Researcher: The target is a Spy0128 family protein from Bacilli: MTNTYKAAETKATITATKALNGSTLKDDQFEFELKEGAKVVGTAKNKADGTVTFEDITYTEVGEHEYTVTEKAGNEAGVTYDSKSYTVKVKVTDNGQGQLEATVTDNNPTITNTYKAAETKATITAKKY

The starting nanobody, numbered sequentially rather than by an antibody scheme: QVQLQESGGGVVGPGGSLRLACAFSGRTDGIVLNAWFRQTPGEERDFVAAIIRPNGVTSYGDFVEGRFTITRDNAKNTVNLQMNFLKPEDTADYYCAARVLFPTSSPYTYWGQGTQVTVSS

In silico complex, binder last:
Amino acid sequence: MTNTYKAAETKATITATKALNGSTLKDDQFEFELKEGAKVVGTAKNKADGTVTFEDITYTEVGEHEYTVTEKAGNEAGVTYDSKSYTVKVKVTDNGQGQLEATVTDNNPTITNTYKAAETKATITAKKY
Amino acid sequence: QVQLQESGGGVVGPGGSLRLACAFSGRTDGIVLNAWFRQTPGEERDFVAAIIRPNGVTSYGDFVEGRFTITRDNAKNTVNLQMNFLKPEDTADYYCAARVLFPTSSPYTYWGQGTQVTVSS
């Protein structure tokens, strides 16, 4: 029989800020994935103020974790989607007092789409009829 | 740890202009976004405008329709809302907000006390 030390779990919150150049950003307009390697570990949508908040991630062991934040490609007319991947890192340490602690670096990447209205009025009218 | 104080509210006729200011102090190095919201009695707060700290990109609520402009003055630690072409439906308490993020804590939003804007015919 051995005594086992185990620090209490901790959590980290990964966020992003969504920007839309050229148009008004609306609640739930764009969707985002949080991945660890190939595994999707969370999804979120933006608020009109630009905030994107993933659900907390719980950690039960010390370690280092690397995540990517990406926007899911969409089909909204006139929108050029940000296709970059943004790395967020979480380091989990034991504070020596029975509590794990998470430190998040490069959190809150800015993910920017651009809207530009197309000059397609004549074409759109023809297709409608 | 971040304190916010609004000013510049008041009474104006339809089509008029007001400029709101929000002074922020305390631990401002963690601010990632500044915003304005508004609220009428019995309703939830409506998003008005936001400005992202790193690159200055702005966003606005649908009802703004190009009439308001948010700016940030880093030297004065203020965020301003220029409000033009005001309508009676713009009557509300206007609150500034700062979203703060540090590596070792969860995100948090600080709010000011609000400043009343009244647009009367």
């Amino acid at each position: 029989m051995t005594n086992t030390y185990k620090a209490a779990e901790t959590k980290a919150t990964i966020t992003a800020t969504k920007a839309l150049n050229g148009s008004t950003l609306k609640d739930d307009q764009f969707e985002f994935e949080l991945k660890e390697g190939a595994k999707v570990v969370g999804t979120a949508k933006n608020k009109a103020d630009g905030t994107v908040t993933f659900e907390d991630i719980t950690y039960t062991e010390v370690g280092e974790h690397e995540y990517t934040v990406t926007e899911k490609a969409g089909n909204e007319a006139g929108v050029t989607y940000d296709s970059k991947s943004y790395t967020v890192k979480v380091k989990v340490t034991d504070n020596g007092q029975g509590q794990l602690e998470a430190t998040v670096t490069d959190n809150n990447p800015t993910i920017t789409n651009t809207y530009k209205a197309a000059e397609t009025k004549a074409t759109i009218t023809a297709k409608k009829y | 740890q971040v304190q916010l104080q609004e000013s510049g509210g008041g009474v104006v006729g339809p089509g008029g202009s007001l400029r709101l200011a929000c002074a922020f102090s305390g631990r401002t190095d963690g601010i990632v976004l500044n915003a304005w919201f508004r609220q009428t009695p019995g309703e939830e707060r409506d998003f008005v405008a936001a400005i992202i700290r790193p690159n200055g990109v702005t966003s606005y609520g649908d009802f703004v329709e190009g009439r308001f402009t948010i700016t940030r003055d880093n030297a004065k630690n203020t965020v301003n809302l220029q409000m033009n072409f005001l309508k009676p439906e713009d009557t509300a308490d206007y609150y500034c907000a700062a979203r703060v993020l540090f590596p070792t804590s969860s995100p948090y939003t600080y709010w000011g006390q609000g400043t009343q804007v009244t647009v009367s015919s």

Modeller: Every structure and outcome here is computed; nothing is measured.

Researcher: The first trial is L33I/P54S. The binder's L33, in CDR1, only grazes target T17, D49 and T51, and P54 in CDR2 has no steady contact. What's your verdict?

Modeller: Favourable; predicted binding goes up, and this becomes the working design. I33 packs against target T17, and S54 brushes T110. Binder Y60 gains a backbone hydrogen bond to target T24, and binder Y108 packs on and hydrogen-bonds to target D49, while binder P103 and P107 lose contacts. Isoleucine's branch near the backbone may suit the target's strand, but neither mutation can be credited alone.

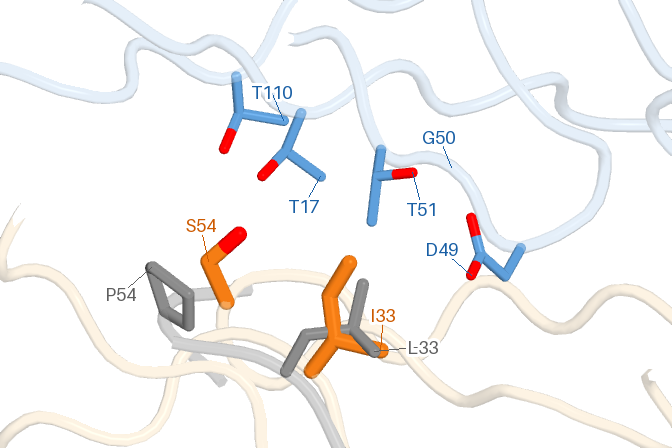
L33I/P54S near target T17, D49, G50, T51 and T110, with old side chains gray, new ones orange and target residues blue. In every panel, a dashed line is a polar contact in that particular model; a bond that most other predictions lack is treated as absent in the text.

Researcher: In CDR2, A50 packs on target D49, and N55 lightly touches target A19, T110 and T112. Is the binder improved by A50L/N55D?

Modeller: It appears not; predicted binding worsens sharply, with no reliable placement on the target. Leucine may crowd D49, though the new negative charge could also contribute.

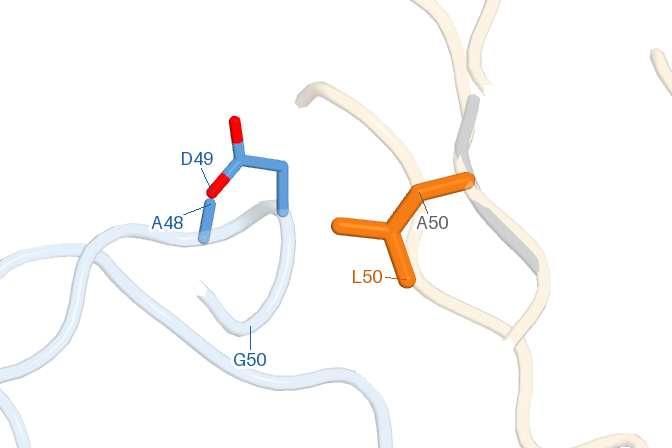
A50L, laid onto the earlier design's pose, beside target A48, D49 and G50.

Researcher: How does N55A/S59F compare with the working design? Besides N55's light contacts, it affects CDR2's S59, which hydrogen-bonds to the backbone of target A48.

Modeller: It probably underperforms by far, and the model cannot settle on a complex. Both polar groups are gone and the ring may be hard to fit, but their effects can't be separated.

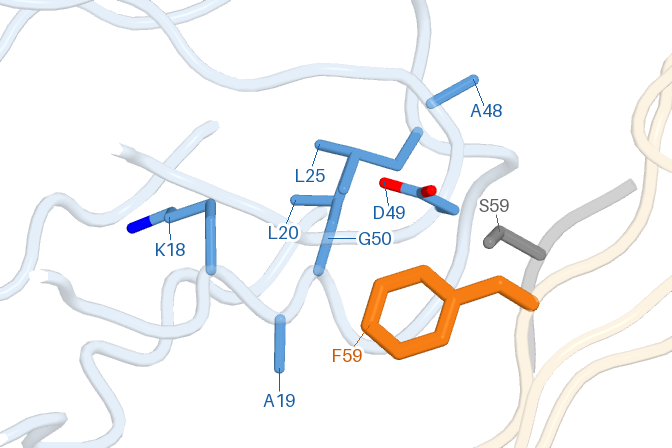
S59F amid target K18, A19, L20, L25, A48, D49 and G50.

Researcher: Any binding penalty from A50I alone, replacing the alanine against target D49?

Modeller: Yes, a large predicted penalty, with no dependable pose. Binder F37 and F47 also pack on D49 in the starting design, so there is probably little spare room. That would fit the leucine result too.

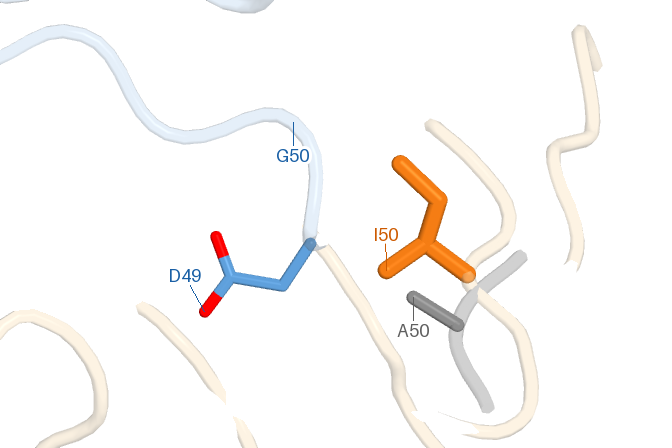
A50I next to target D49 and G50.

Researcher: S106 in CDR3 has no steady target contact. Before I put S106P on the order sheet, does it hurt binding?

Modeller: No, it's predicted to help, and it joins the working design. P106 makes no steady contact either, but binder T104 now packs on target T15, while binder Y108 leaves target T51. Proline restricts the backbone, so it may hold the loop in a useful shape.

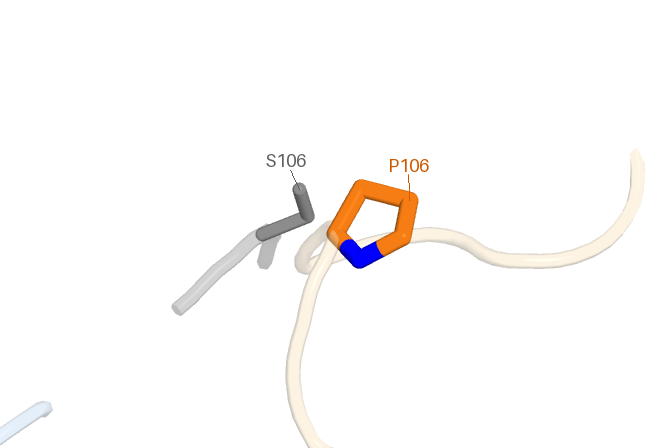
S106P, with no target residue close enough to draw.

Researcher: What verdict would you give R99V/L101A? In CDR3, R99 packs on target T51 and L101 on target N108.

Modeller: Unfavourable; expected binding falls steeply, and the docking becomes uncertain. Both side chains get shorter and may no longer reach their partners.

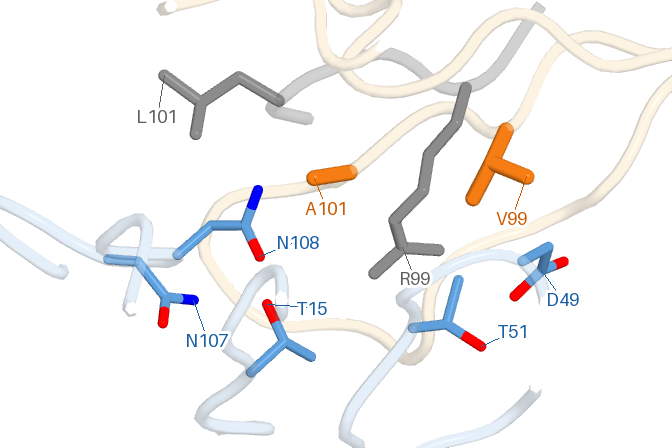
R99V/L101A with target T15, D49, T51, N107 and N108.

Researcher: Does I52M/R99L improve things? I52 in CDR2 rests on target T17 and A19, and R99 on T51.

Modeller: Apparently not; modelled binding is much worse, without a trustworthy pose. Losing arginine's reach and charge is a suspect shared with the previous trial, though the longer methionine could also fit poorly.

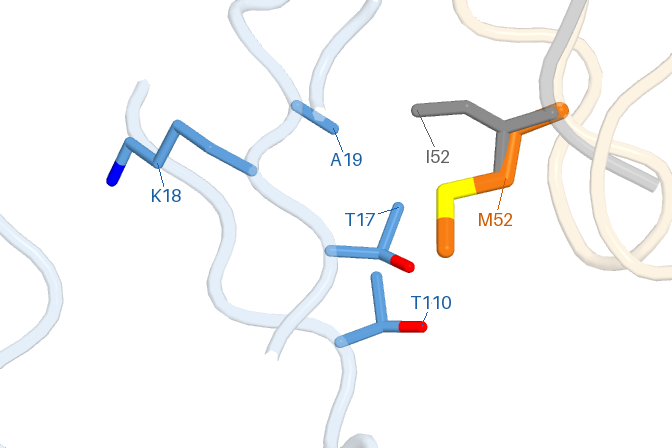
I52M, laid onto the earlier design's pose, near target T17, K18, A19 and T110.

Researcher: Evaluate N55S/S59K against the working design. Again, N55 skims target A19, T110 and T112, and S59 bonds to the A48 backbone.

Modeller: It probably falls far short, and no convincing complex emerges. Lysine brings length and positive charge near target K26 and K47, which might be unwelcome, but shortening N55 could matter too.

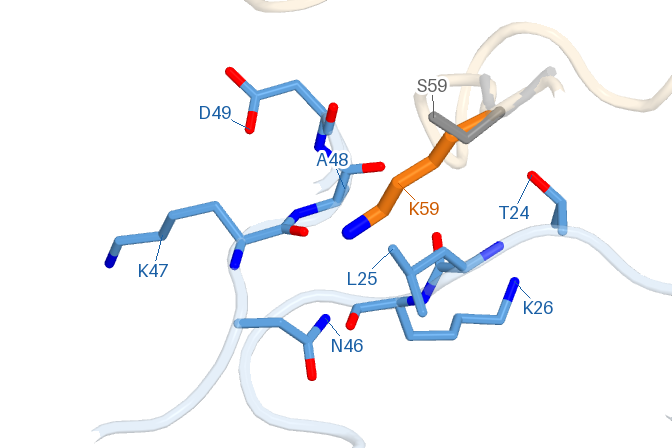
S59K, laid onto the earlier design's pose, near target T24, L25, K26, N46, K47, A48 and D49.

Researcher: N34 in CDR1 has no steady contact with the target. Any penalty from N34F?

Modeller: Yes, the computed penalty is heavy. F34 has no steady contact either, and binder T104 loses its packing on target T15. The contacts hardly explain so large a drop; perhaps the ring disturbs the binder's own loops.

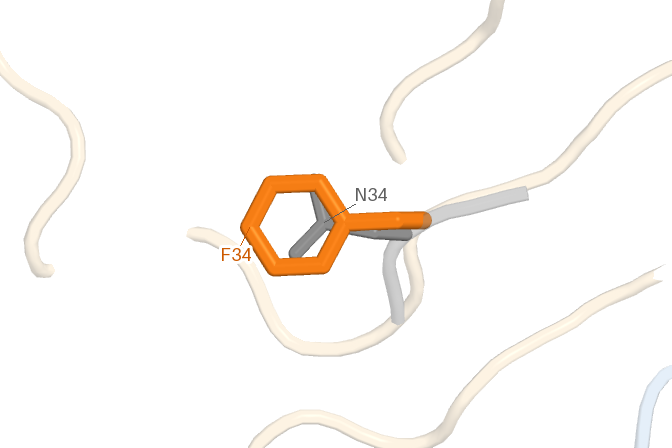
N34F, with no target residue near enough to draw.

Researcher: Would I52Y/S59A hurt binding? I52 lies against target T17 and A19, and S59 has its bond to A48.

Modeller: Yes, predicted binding suffers badly, and the binder's position is left unresolved. Tyrosine may be too bulky against that strand, while alanine gives up the hydroxyl. Either could be responsible.

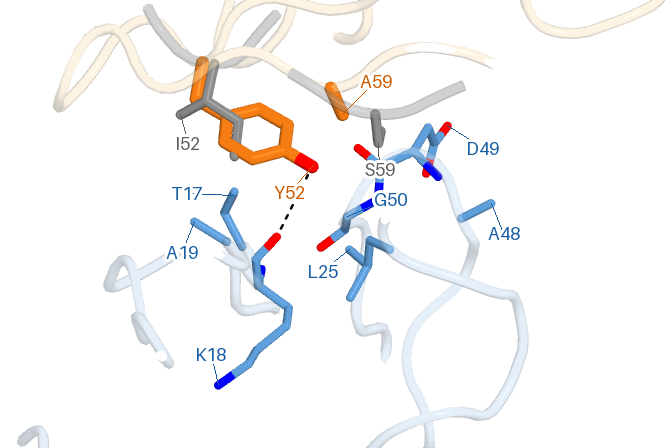
I52Y/S59A with target T17, K18, A19, L25, A48, D49 and G50.

Researcher: Your verdict on S59G/T104V? S59 bonds to target A48, and T104 in CDR3 packs on target T13 and T15.

Modeller: Strongly unfavourable in the prediction. V104 keeps the threonine's packing, but G59 merely grazes A48. Binder I33 leaves target T17, and binder Y60 loses its bond to target T24. Glycine may loosen this stretch of the binder, although the valine isn't cleared.

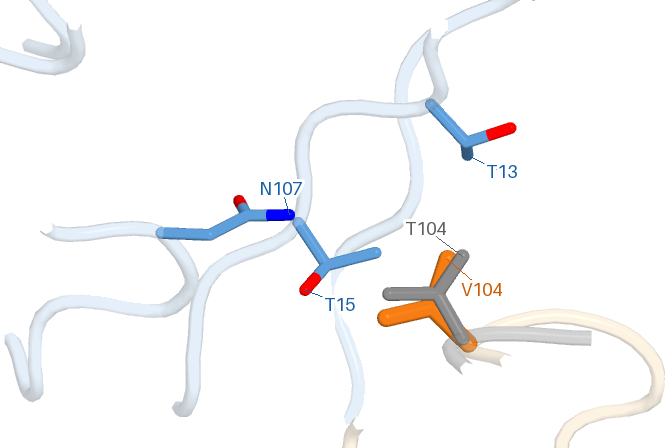
T104V beside target T13, T15 and N107.

Researcher: R99 packs on target T51, and the binder's Y108, in CDR3, packs on and hydrogen-bonds to target D49. Is R99G/Y108N an improvement?

Modeller: It appears not; expected binding is far weaker, with no credible pose. Removing two large side chains probably leaves a gap over D49 and T51.

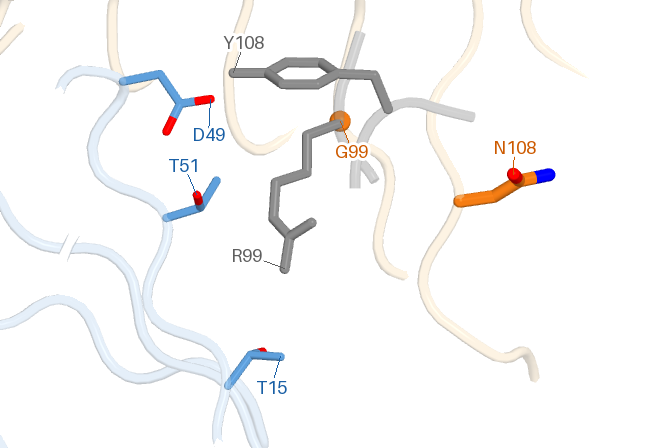
Y108N/R99G, laid onto the earlier design's pose, near target T15, D49 and T51.

Researcher: How does L101G/Y108F compare? L101 sits against target N108, and binder Y108 against target D49.

Modeller: It probably does much worse than the working design, and its binding mode is uncertain. Phenylalanine lacks the hydroxyl that bonded to D49, while glycine removes packing and adds flexibility. The blame can't be divided.

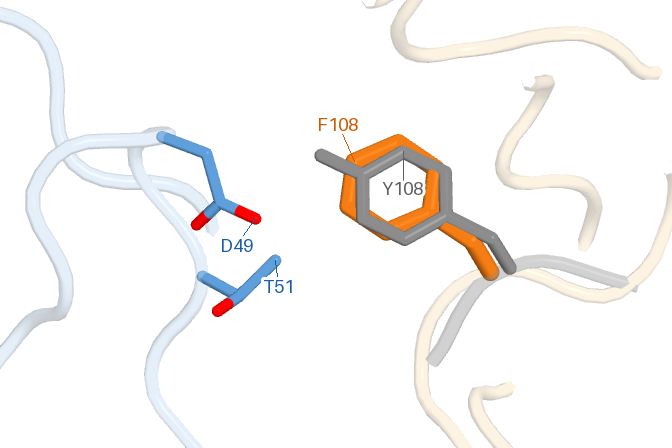
Y108F, laid onto the earlier design's pose, beside target D49 and T51.

Researcher: Any penalty from I52V/L101V? I52 packs on target T17 and A19, and L101 on target N108.

Modeller: None; it's a predicted bonus, and both mutations enter the working design. V52 keeps T17 but leaves A19, and V101 packs on N107 as well as N108. In CDR1, V32 gains target N108, and I33 gains G50 and T51. Binder T104 loses target T15, and binder Y108 loses its D49 contacts, so those seem dispensable here. Slightly smaller, branched side chains may let CDR1 settle closer, though neither mutation is isolated.

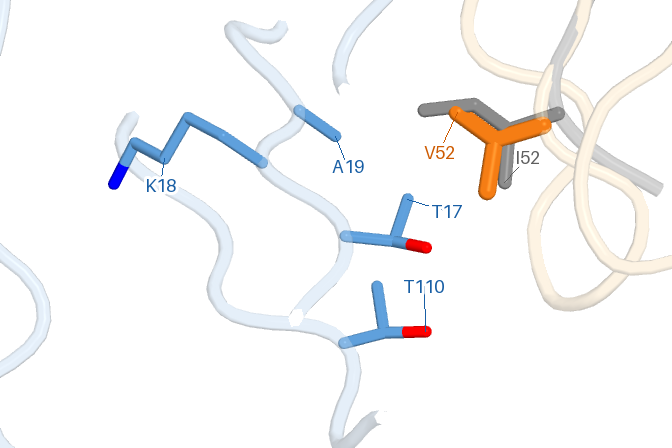
I52V near target T17, K18, A19 and T110.

Researcher: S59 now packs on target L25 as well as bonding to the A48 backbone. Before I order S59L, does it hurt binding?

Modeller: No, it's predicted to be essentially neutral, so the working design keeps serine. L59 packs on L25 without the hydrogen bond, while binder I33 loses target G50 and T51, and binder A50 loses target D49. Hydrophobic contact with L25 may offset those losses. The bond is therefore not essential in this design, and its loss may not explain the earlier paired results.

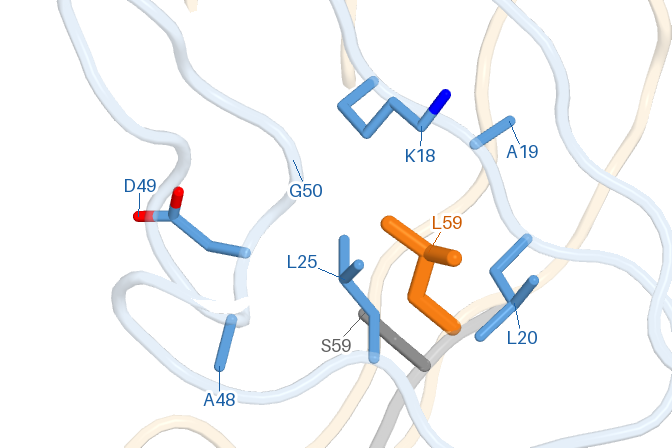
S59L amid target K18, A19, L20, L25, A48, D49 and G50.

Researcher: Which design is best overall?

Modeller: The one carrying L33I/I52V/P54S/L101V/S106P, with a confidently modelled interface and far better predicted binding than the start: QVQLQESGGGVVGPGGSLRLACAFSGRTDGIVINAWFRQTPGEERDFVAAIVRSNGVTSYGDFVEGRFTITRDNAKNTVNLQMNFLKPEDTADYYCAARVVFPTSPPYTYWGQGTQVTVSS

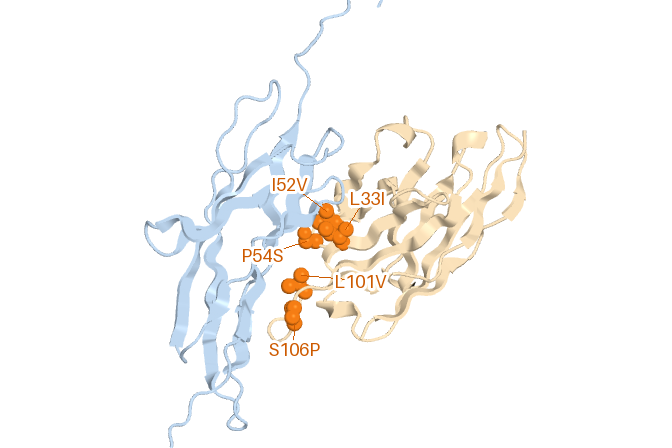
The whole final complex, with the target pale blue, the binder pale orange and side chains that differ from the start as orange spheres.

Researcher: What does this target want from a binder?

Modeller: The predictions favour compact, branched hydrophobic side chains against its threonine-rich strands and nearby loop. Binder I33 covers target T17, G50 and T51, with V52 on T17, V57 on A19 and N21, and V32 and V101 at N107 and N108. Target D49 is enclosed by framework F37 and F47 and a small A50.

Polar contacts surround this packing. Binder S54 and N55 hydrogen-bond to target T110 and T112, S59 to the A48 backbone, and Y60's backbone to T24, while binder D62 forms a salt bridge with target K26. Position 59 accepts serine or leucine beside target L25.

In CDR3, the predictions favour proline at 106, probably for loop shape. Binder R99 packs on target T51 and hydrogen-bonds to T53, P103 makes a backbone hydrogen bond with target V104, and P107 rests on T13 and T15.

They argue most directly against bulk at binder position 50 and phenylalanine at 34. Replacing R99 or N55, putting methionine or tyrosine at 52, and trimming 101 below valine also look risky, though that evidence comes only from paired mutations.